# A minibinder against a GNAT family acetyltransferase

The binder covers a surface formed by a loop, the helix that follows it and a neighbouring pair of strands. This surface belongs to an N-acetylglutamate synthase-like GNAT family acetyltransferase from Actinomycetes.

Target sequence: MDDEGDTAAVNEIILRAAEPGEADALTALTRRSKAYWGYPQAMLDRWAEMLTISSATIRDGRVVVAERDGVLAGYYHISGEPPHGELADLFLEPEVIGTGLGRKLWEHAVESACSAGFHTLTLESDPHAEAFYLRMGAERVGEREVAPGRWLPILRATVNMPAS

Starting binder, a helical chain of 65 residues: MSDKEFLEEFLKNLDFLRKFIENQYNEEKRRKFREGVKELEKAKDEKEKLRIARRIFDEMLEADR

Structure prediction before any mutation:
Amino acid sequence: MDDEGDTAAVNEIILRAAEPGEADALTALTRRSKAYWGYPQAMLDRWAEMLTISSATIRDGRVVVAERDGVLAGYYHISGEPPHGELADLFLEPEVIGTGLGRKLWEHAVESACSAGFHTLTLESDPHAEAFYLRMGAERVGEREVAPGRWLPILRATVNMPAS
Amino acid sequence: MSDKEFLEEFLKNLDFLRKFIENQYNEEKRRKFREGVKELEKAKDEKEKLRIARRIFDEMLEADR
């Protein structure tokens, strides 16, 4: 149903494939999201390579952005090949954290993964985000040493189509 | 980031860094961090504080050893 009367009240969330030209913008978004959670800039600078998403990754991978009123507000990245993949990234701009957009990105990622033939997605969660993923239905399946002496939880989501 | 900006940020975020180390790192790294902070508290000028802060930061984020 096309409705031209919605423009005045619209705070539109649009999810779409990322464009390779958006690599720097998404990298910056990742850093702002991390900074919101308390990571100092010196620390983010030390991790700069790890926090970078490249144009090649966007072109060749499963990267979806969320726009709010035409402005990038978040993104996710699914890596790997069916049937078992990884949710490599899910980040939000600070101003949309706690607004429900994280759930929208998660649900889109799960549906997209299911349609692509994935059975599971795994992810390494920052400690502050673990509760969110558990509420979304992921389960803790272990932990991994991600740097010498440093451990992060490993979570897994089962992605299924119920009507098949 | 300038040396001055680094030191100011390090000191402002010391509570976050303490929690980060305590919640995610092994006991050897935790002990080194605590010892470094004690040394930092005794430093008398900004040059010495900067030297200690950079060492704490590097030890916290480097490979084992």

On the target, the loop Gly38–Pro40 leads into a helix bearing Gln41, Ala42, Met43, Arg46 and Trp47. Pro127 and the strand-and-turn segment Ala147–Leu152, which includes Arg150, extend the site.

All structures and binding effects here come from computation, not measurement. Each mutant is built on the incumbent, the best design so far, and compared with it. Edits always concern binder residues.

## 1. p.Leu17Val + p.Phe20Asp

The pair p.Leu17Val + p.Phe20Asp leaves a far weaker predicted binder and is dropped. In the incumbent, Leu17 rests on target Pro40 and Met43, and Phe20 on target Tyr39, Met43, Trp47 and Arg150. The mutant cannot be placed reliably. Smaller side chains and a new charge probably suit this largely nonpolar patch poorly.

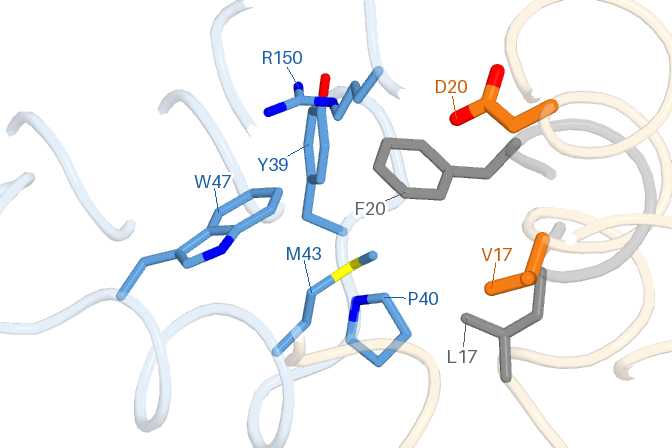
The edits p.Leu17Val + p.Phe20Asp are overlaid on the earlier pose, with old side chains gray, new ones orange and target Tyr39, Pro40, Met43, Trp47 and Arg150 blue. In every panel, a dashed line is a polar contact in that particular model; some don't hold up in repeat predictions, and the text doesn't count them.

## 2. p.Glu9Ile

Predicted affinity for p.Glu9Ile falls sharply, and the incumbent stays. Binder Glu9 lies against target Pro40 and Gln41 and hydrogen-bonds to the backbone of Gln41 and Ala42; the mutant has no dependable pose. The carboxylate plausibly caps exposed amides at the start of the target helix, which isoleucine cannot do.

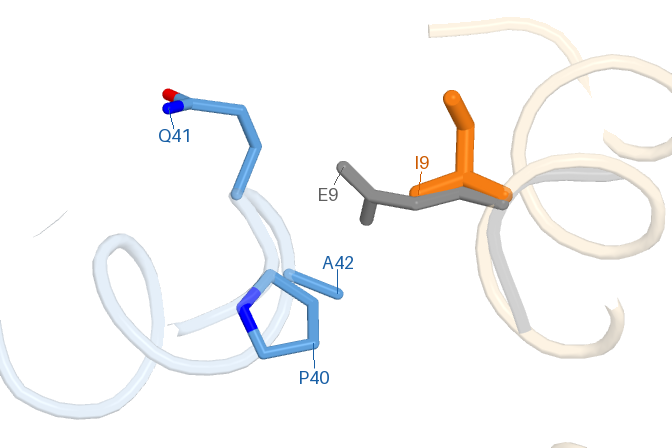
The edit p.Glu9Ile is overlaid on the earlier pose beside target Pro40, Gln41 and Ala42.

## 3. p.Glu9Asp + p.Phe20Tyr

Against the incumbent, p.Glu9Asp + p.Phe20Tyr is predicted to bind better, and both edits are kept. The shorter Asp9 holds the backbone bond to target Gln41 but not to Ala42. Tyr20 exchanges target Trp47 for Pro127 and hydrogen-bonds to Arg150. That arginine loses its bond to binder Gln24 and gains a salt bridge with binder Asp64. This comparison alone cannot apportion the gain.

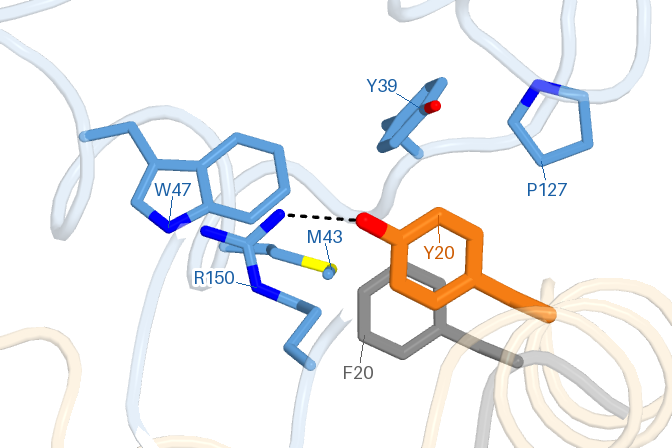
The edit p.Phe20Tyr appears with target Tyr39, Met43, Trp47, Pro127 and Arg150.

## 4. p.Asn23Glu

The edit p.Asn23Glu makes the modelled interaction much weaker and is discarded. Asn23 has no persistent target contact, and Glu23 only grazes target Pro127. The contacts do not explain the loss.

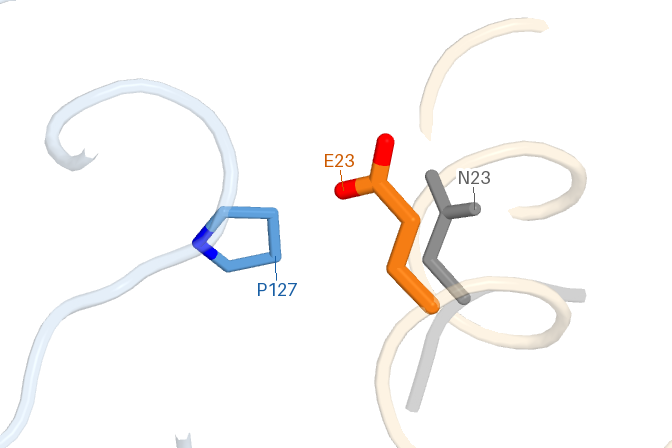
The edit p.Asn23Glu appears beside target Pro127.

## 5. p.Tyr20Phe

The reversion p.Tyr20Phe leaves an about equally good predicted binder, so Tyr20 stays. Phe20 gives up the hydrogen bond to target Arg150 and returns from Pro127 to Trp47. Binder Gln24 bonds to the arginine instead, perhaps compensating. Since this mutant differs from the start only by Asp9, that residue probably accounts for the gain in mutant 3.

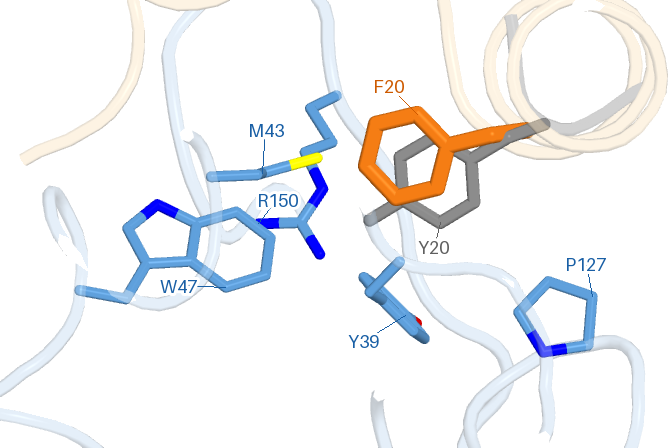
The edit p.Tyr20Phe appears with target Tyr39, Met43, Trp47, Pro127 and Arg150.

## 6. p.Leu17Tyr

Predicted affinity for p.Leu17Tyr rises, making it the incumbent. Leu17 at this stage touches only target Pro40, whereas Tyr17 also reaches Met43, as binder Phe16 now does. Binder Gln24 regains its bond to target Arg150, although binder Asp9 loses contact with target Pro40 and Gln41. Fuller aromatic cover of the methionine is a likely source of the benefit.

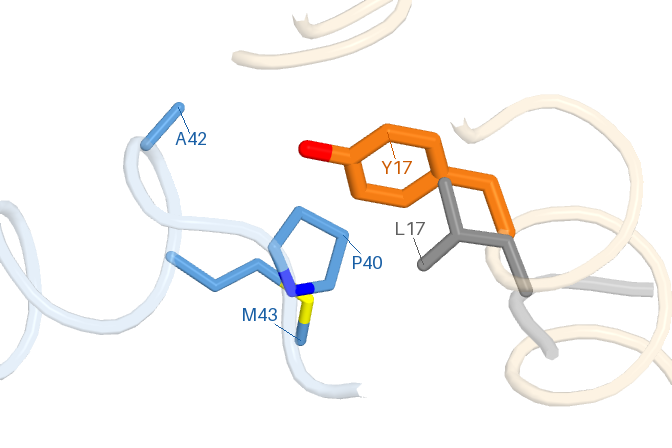
The edit p.Leu17Tyr appears with target Pro40, Ala42 and Met43.

## 7. p.Asp9Tyr

Compared with the incumbent, p.Asp9Tyr is expected to bind far worse and is dropped. The incumbent's Asp9 hydrogen-bonds to the backbone of target Ala42; with tyrosine, no convincing arrangement emerges. A bulky ring apparently cannot replace a carboxylate at the helix tip.

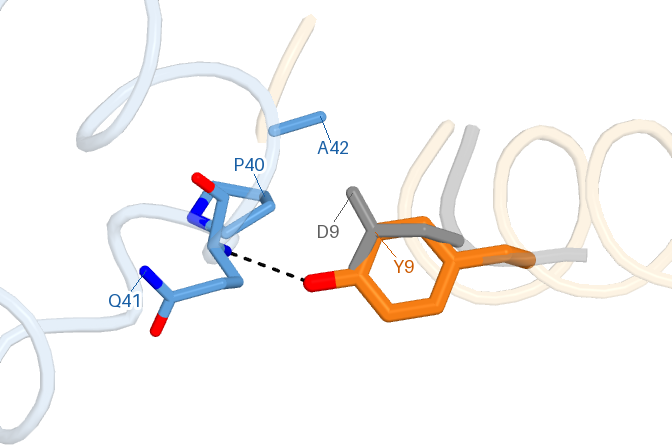
The edit p.Asp9Tyr appears with target Pro40, Gln41 and Ala42.

## 8. p.Asp9Thr + p.Gln24Val

Together, p.Asp9Thr + p.Gln24Val make the computed interaction much weaker, and neither is kept. Thr9 loses the bond to target Ala42 and finds no lasting contact. Val24 preserves packing on target Pro127 and Arg150 and the main-chain bond to Trp151, and adds Leu152, but lacks glutamine's hydrogen bond to Arg150. Either polar loss could be responsible.

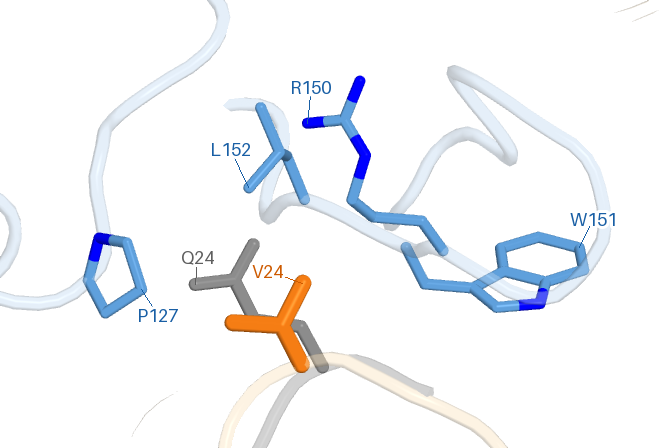
The edit p.Gln24Val appears with target Pro127, Arg150, Trp151 and Leu152.

## 9. p.Phe16His + p.Tyr17His + p.Glu62Asn

The combination p.Phe16His + p.Tyr17His + p.Glu62Asn leaves a far weaker predicted binder and is set aside. Phe16 and Tyr17 together cover target Gly38–Pro40 and Met43, while Glu62 merely brushes target Ala147 and Pro148. The mutant's placement is uncertain. Histidines may be too polar for this patch, though no edit is isolated.

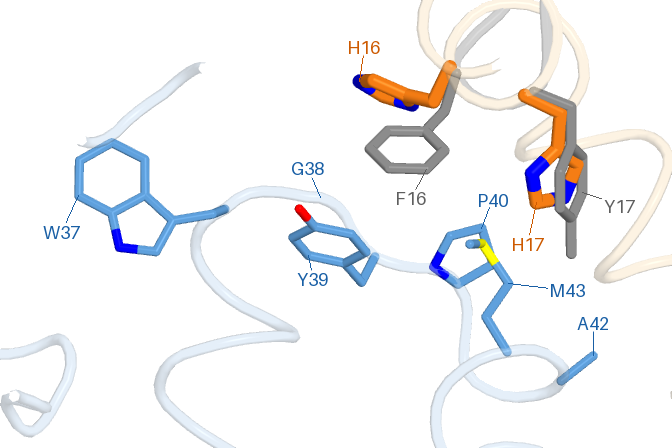
The edits p.Phe16His + p.Tyr17His are overlaid on the earlier pose beside target Trp37–Pro40, Ala42 and Met43.

## 10. p.Phe6Ile + p.Phe57Tyr

Predicted affinity for p.Phe6Ile + p.Phe57Tyr goes down, so the incumbent stands. Ile6 loses the contact Phe6 makes with target Ala42, and Tyr57 keeps Ala42 but relinquishes Met43 and Arg46. Binder Asp9 also loses its bond to the target backbone. Looser packing along the target helix, from either edit or both, is a plausible cause.

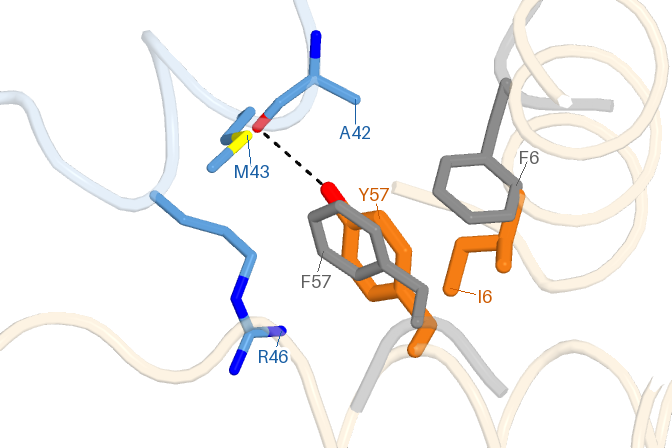
The edits p.Phe6Ile + p.Phe57Tyr appear with target Ala42, Met43 and Arg46.

## 11. p.Asn13Arg

Against the incumbent, p.Asn13Arg is predicted to bind far worse and is dropped. Arg13 retains asparagine's contact with target Pro40 and adds a hydrogen bond to the Gly38 backbone. However, binder Asp9 loses its bond to target Ala42, and binder Tyr20 parts from target Arg150. The long side chain may unsettle how the whole binder helix sits.

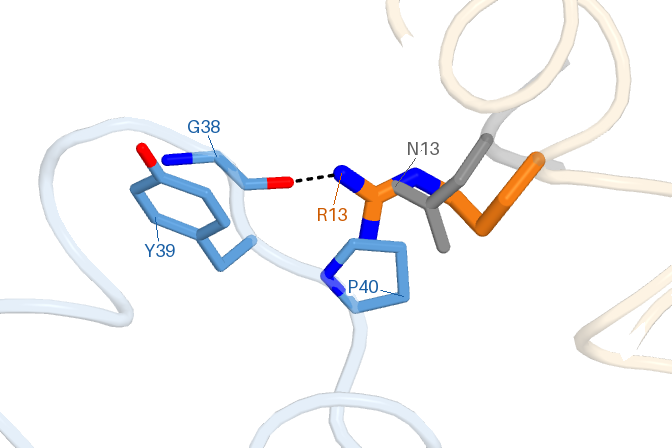
The edit p.Asn13Arg appears with target Gly38, Tyr39 and Pro40.

## 12. p.Tyr20Phe

On the present incumbent, p.Tyr20Phe makes the modelled interaction stronger and is adopted. Either ring lies against target Met43, Trp47 and Arg150. The hydroxyl's bond to Arg150 disappears, while binder Leu61 gains contact with target Trp47 and binder Glu62 with target Pro148. The same edit is roughly neutral in mutant 5, so its value appears to depend on binder Tyr17, the only intervening change.

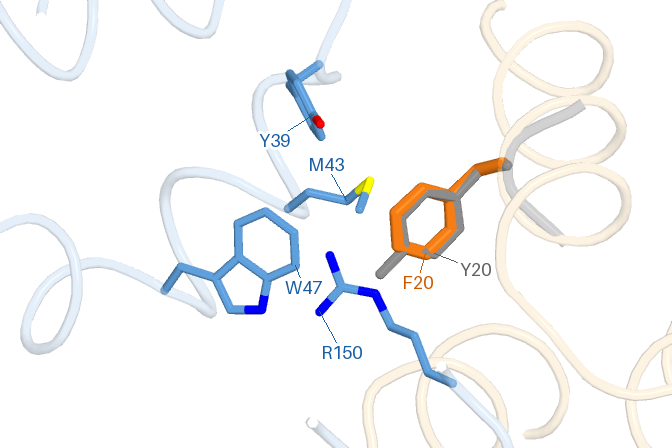
The edit p.Tyr20Phe appears with target Tyr39, Met43, Trp47 and Arg150.

## 13. p.Asp9Glu + p.Asn23Glu + p.Ala63Gly

The combination p.Asp9Glu + p.Asn23Glu + p.Ala63Gly gives a stronger predicted binder, and all three edits carry forward. Where Asp9 bonds only to target Ala42, Glu9 also bonds to the Gln41 backbone and lies against Pro40 and Gln41. Glu23 and Gly63 scarcely meet the target, but binder Asp64 gains a hydrogen bond to target Trp47 and a salt bridge with Arg150.

Glycine may free the binder's tail to reach them, though no edit can be credited alone. Glu23, very costly in mutant 4, is at least tolerated here.

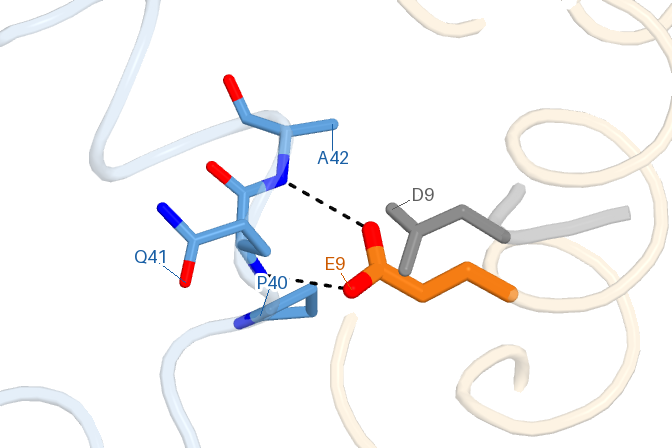
The edit p.Asp9Glu appears with target Pro40, Gln41 and Ala42.

## 14. p.Tyr25Ser + p.Leu61Gln

Predicted affinity for p.Tyr25Ser + p.Leu61Gln drops steeply, and the incumbent remains. Tyr25 lies across target Gly149 and Arg150, which serine only skims. Gln61 keeps target Arg46 and hydrogen-bonds to Trp47 but loses leucine's contact with Met43. The new polar bond seemingly cannot repay the lost packing.

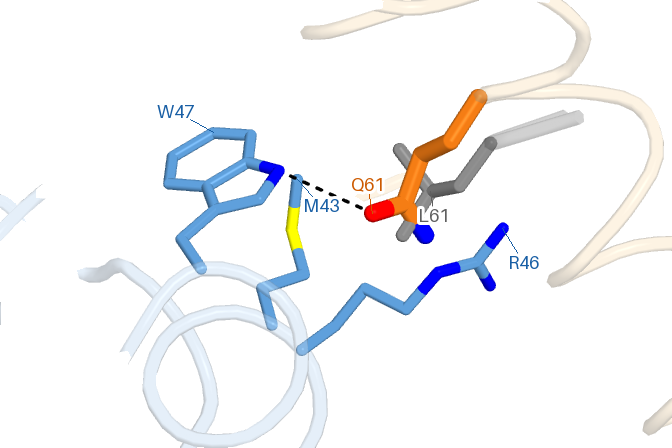
The edit p.Leu61Gln appears with target Met43, Arg46 and Trp47.

## 15. p.Tyr17Arg + p.Tyr25Trp + p.Asp64His

Compared with the incumbent, p.Tyr17Arg + p.Tyr25Trp + p.Asp64His is expected to bind far worse and is discarded. Without a trustworthy pose, causes remain conjectural. Arg17 would bring charge to target Pro40 and Met43, Trp25 would add bulk near target Gly149, and His64 would forfeit the salt bridge with target Arg150.

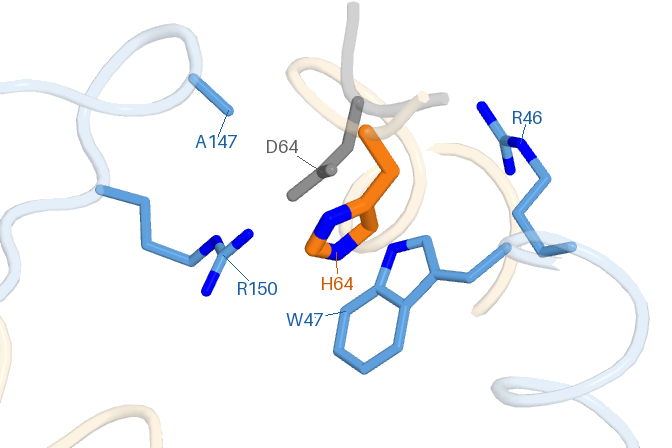
The edit p.Asp64His is overlaid on the earlier pose beside target Arg46, Trp47, Ala147 and Arg150.

## 16. p.Tyr17Phe + p.Asn26Met

Together, p.Tyr17Phe + p.Asn26Met make the computed interaction much weaker and are not kept. Phe17 covers target Pro40 and Met43 as tyrosine does. Met26 preserves the main-chain bond to target Gly149, while its packing shifts from Gly149 to Trp151. These modest changes leave the large loss unexplained.

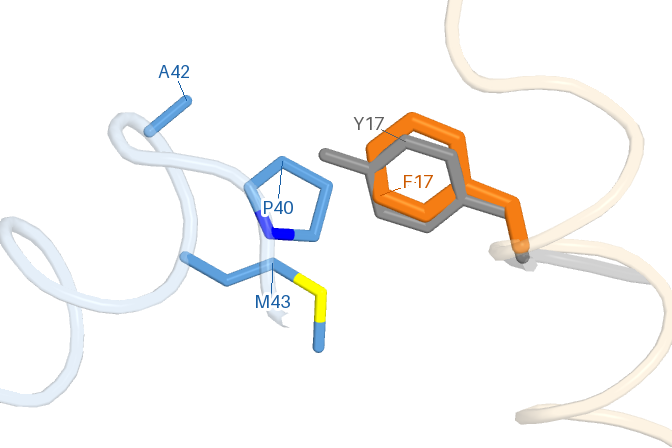
The edit p.Tyr17Phe appears with target Pro40, Ala42 and Met43.

## The final design and what the target wants

Mutant 13 is the best overall. It differs from the start by p.Leu17Tyr + p.Asn23Glu + p.Ala63Gly and is predicted to bind far better, with a confidently modelled interface.

Final sequence: MSDKEFLEEFLKNLDFYRKFIEEQYNEEKRRKFREGVKELEKAKDEKEKLRIARRIFDEMLEGDR

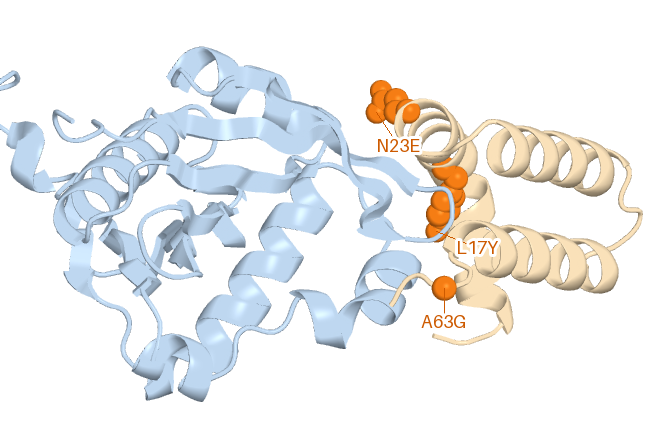
The final complex shows the target in pale blue and the binder in pale orange, with side chains that differ from the start as orange spheres.

The predictions favor a nonpolar centre over target Pro40 and Met43, supplied by binder Phe16, Tyr17 and Phe20, with binder Phe6, Phe57 and Leu61 along the target helix. Tyrosine is preferred to leucine at position 17 and, once it is present, phenylalanine to tyrosine at 20.

They also favor polar anchors on either side. Binder position 9 calls for a carboxylate at the start of the target helix, with either aspartate or glutamate serving. Around target Arg150, the best design offers a hydrogen bond from Gln24, a ring from Tyr25 and a salt bridge from Asp64, while the backbone at binder positions 24 and 26 pairs with target Trp151 and Gly149.

The predictions disfavor isoleucine or tyrosine at binder position 9 and arginine at 13. On the less direct evidence of combined edits, they also discourage charged or smaller polar residues in the nonpolar centre, and removing the side chains that surround target Arg150.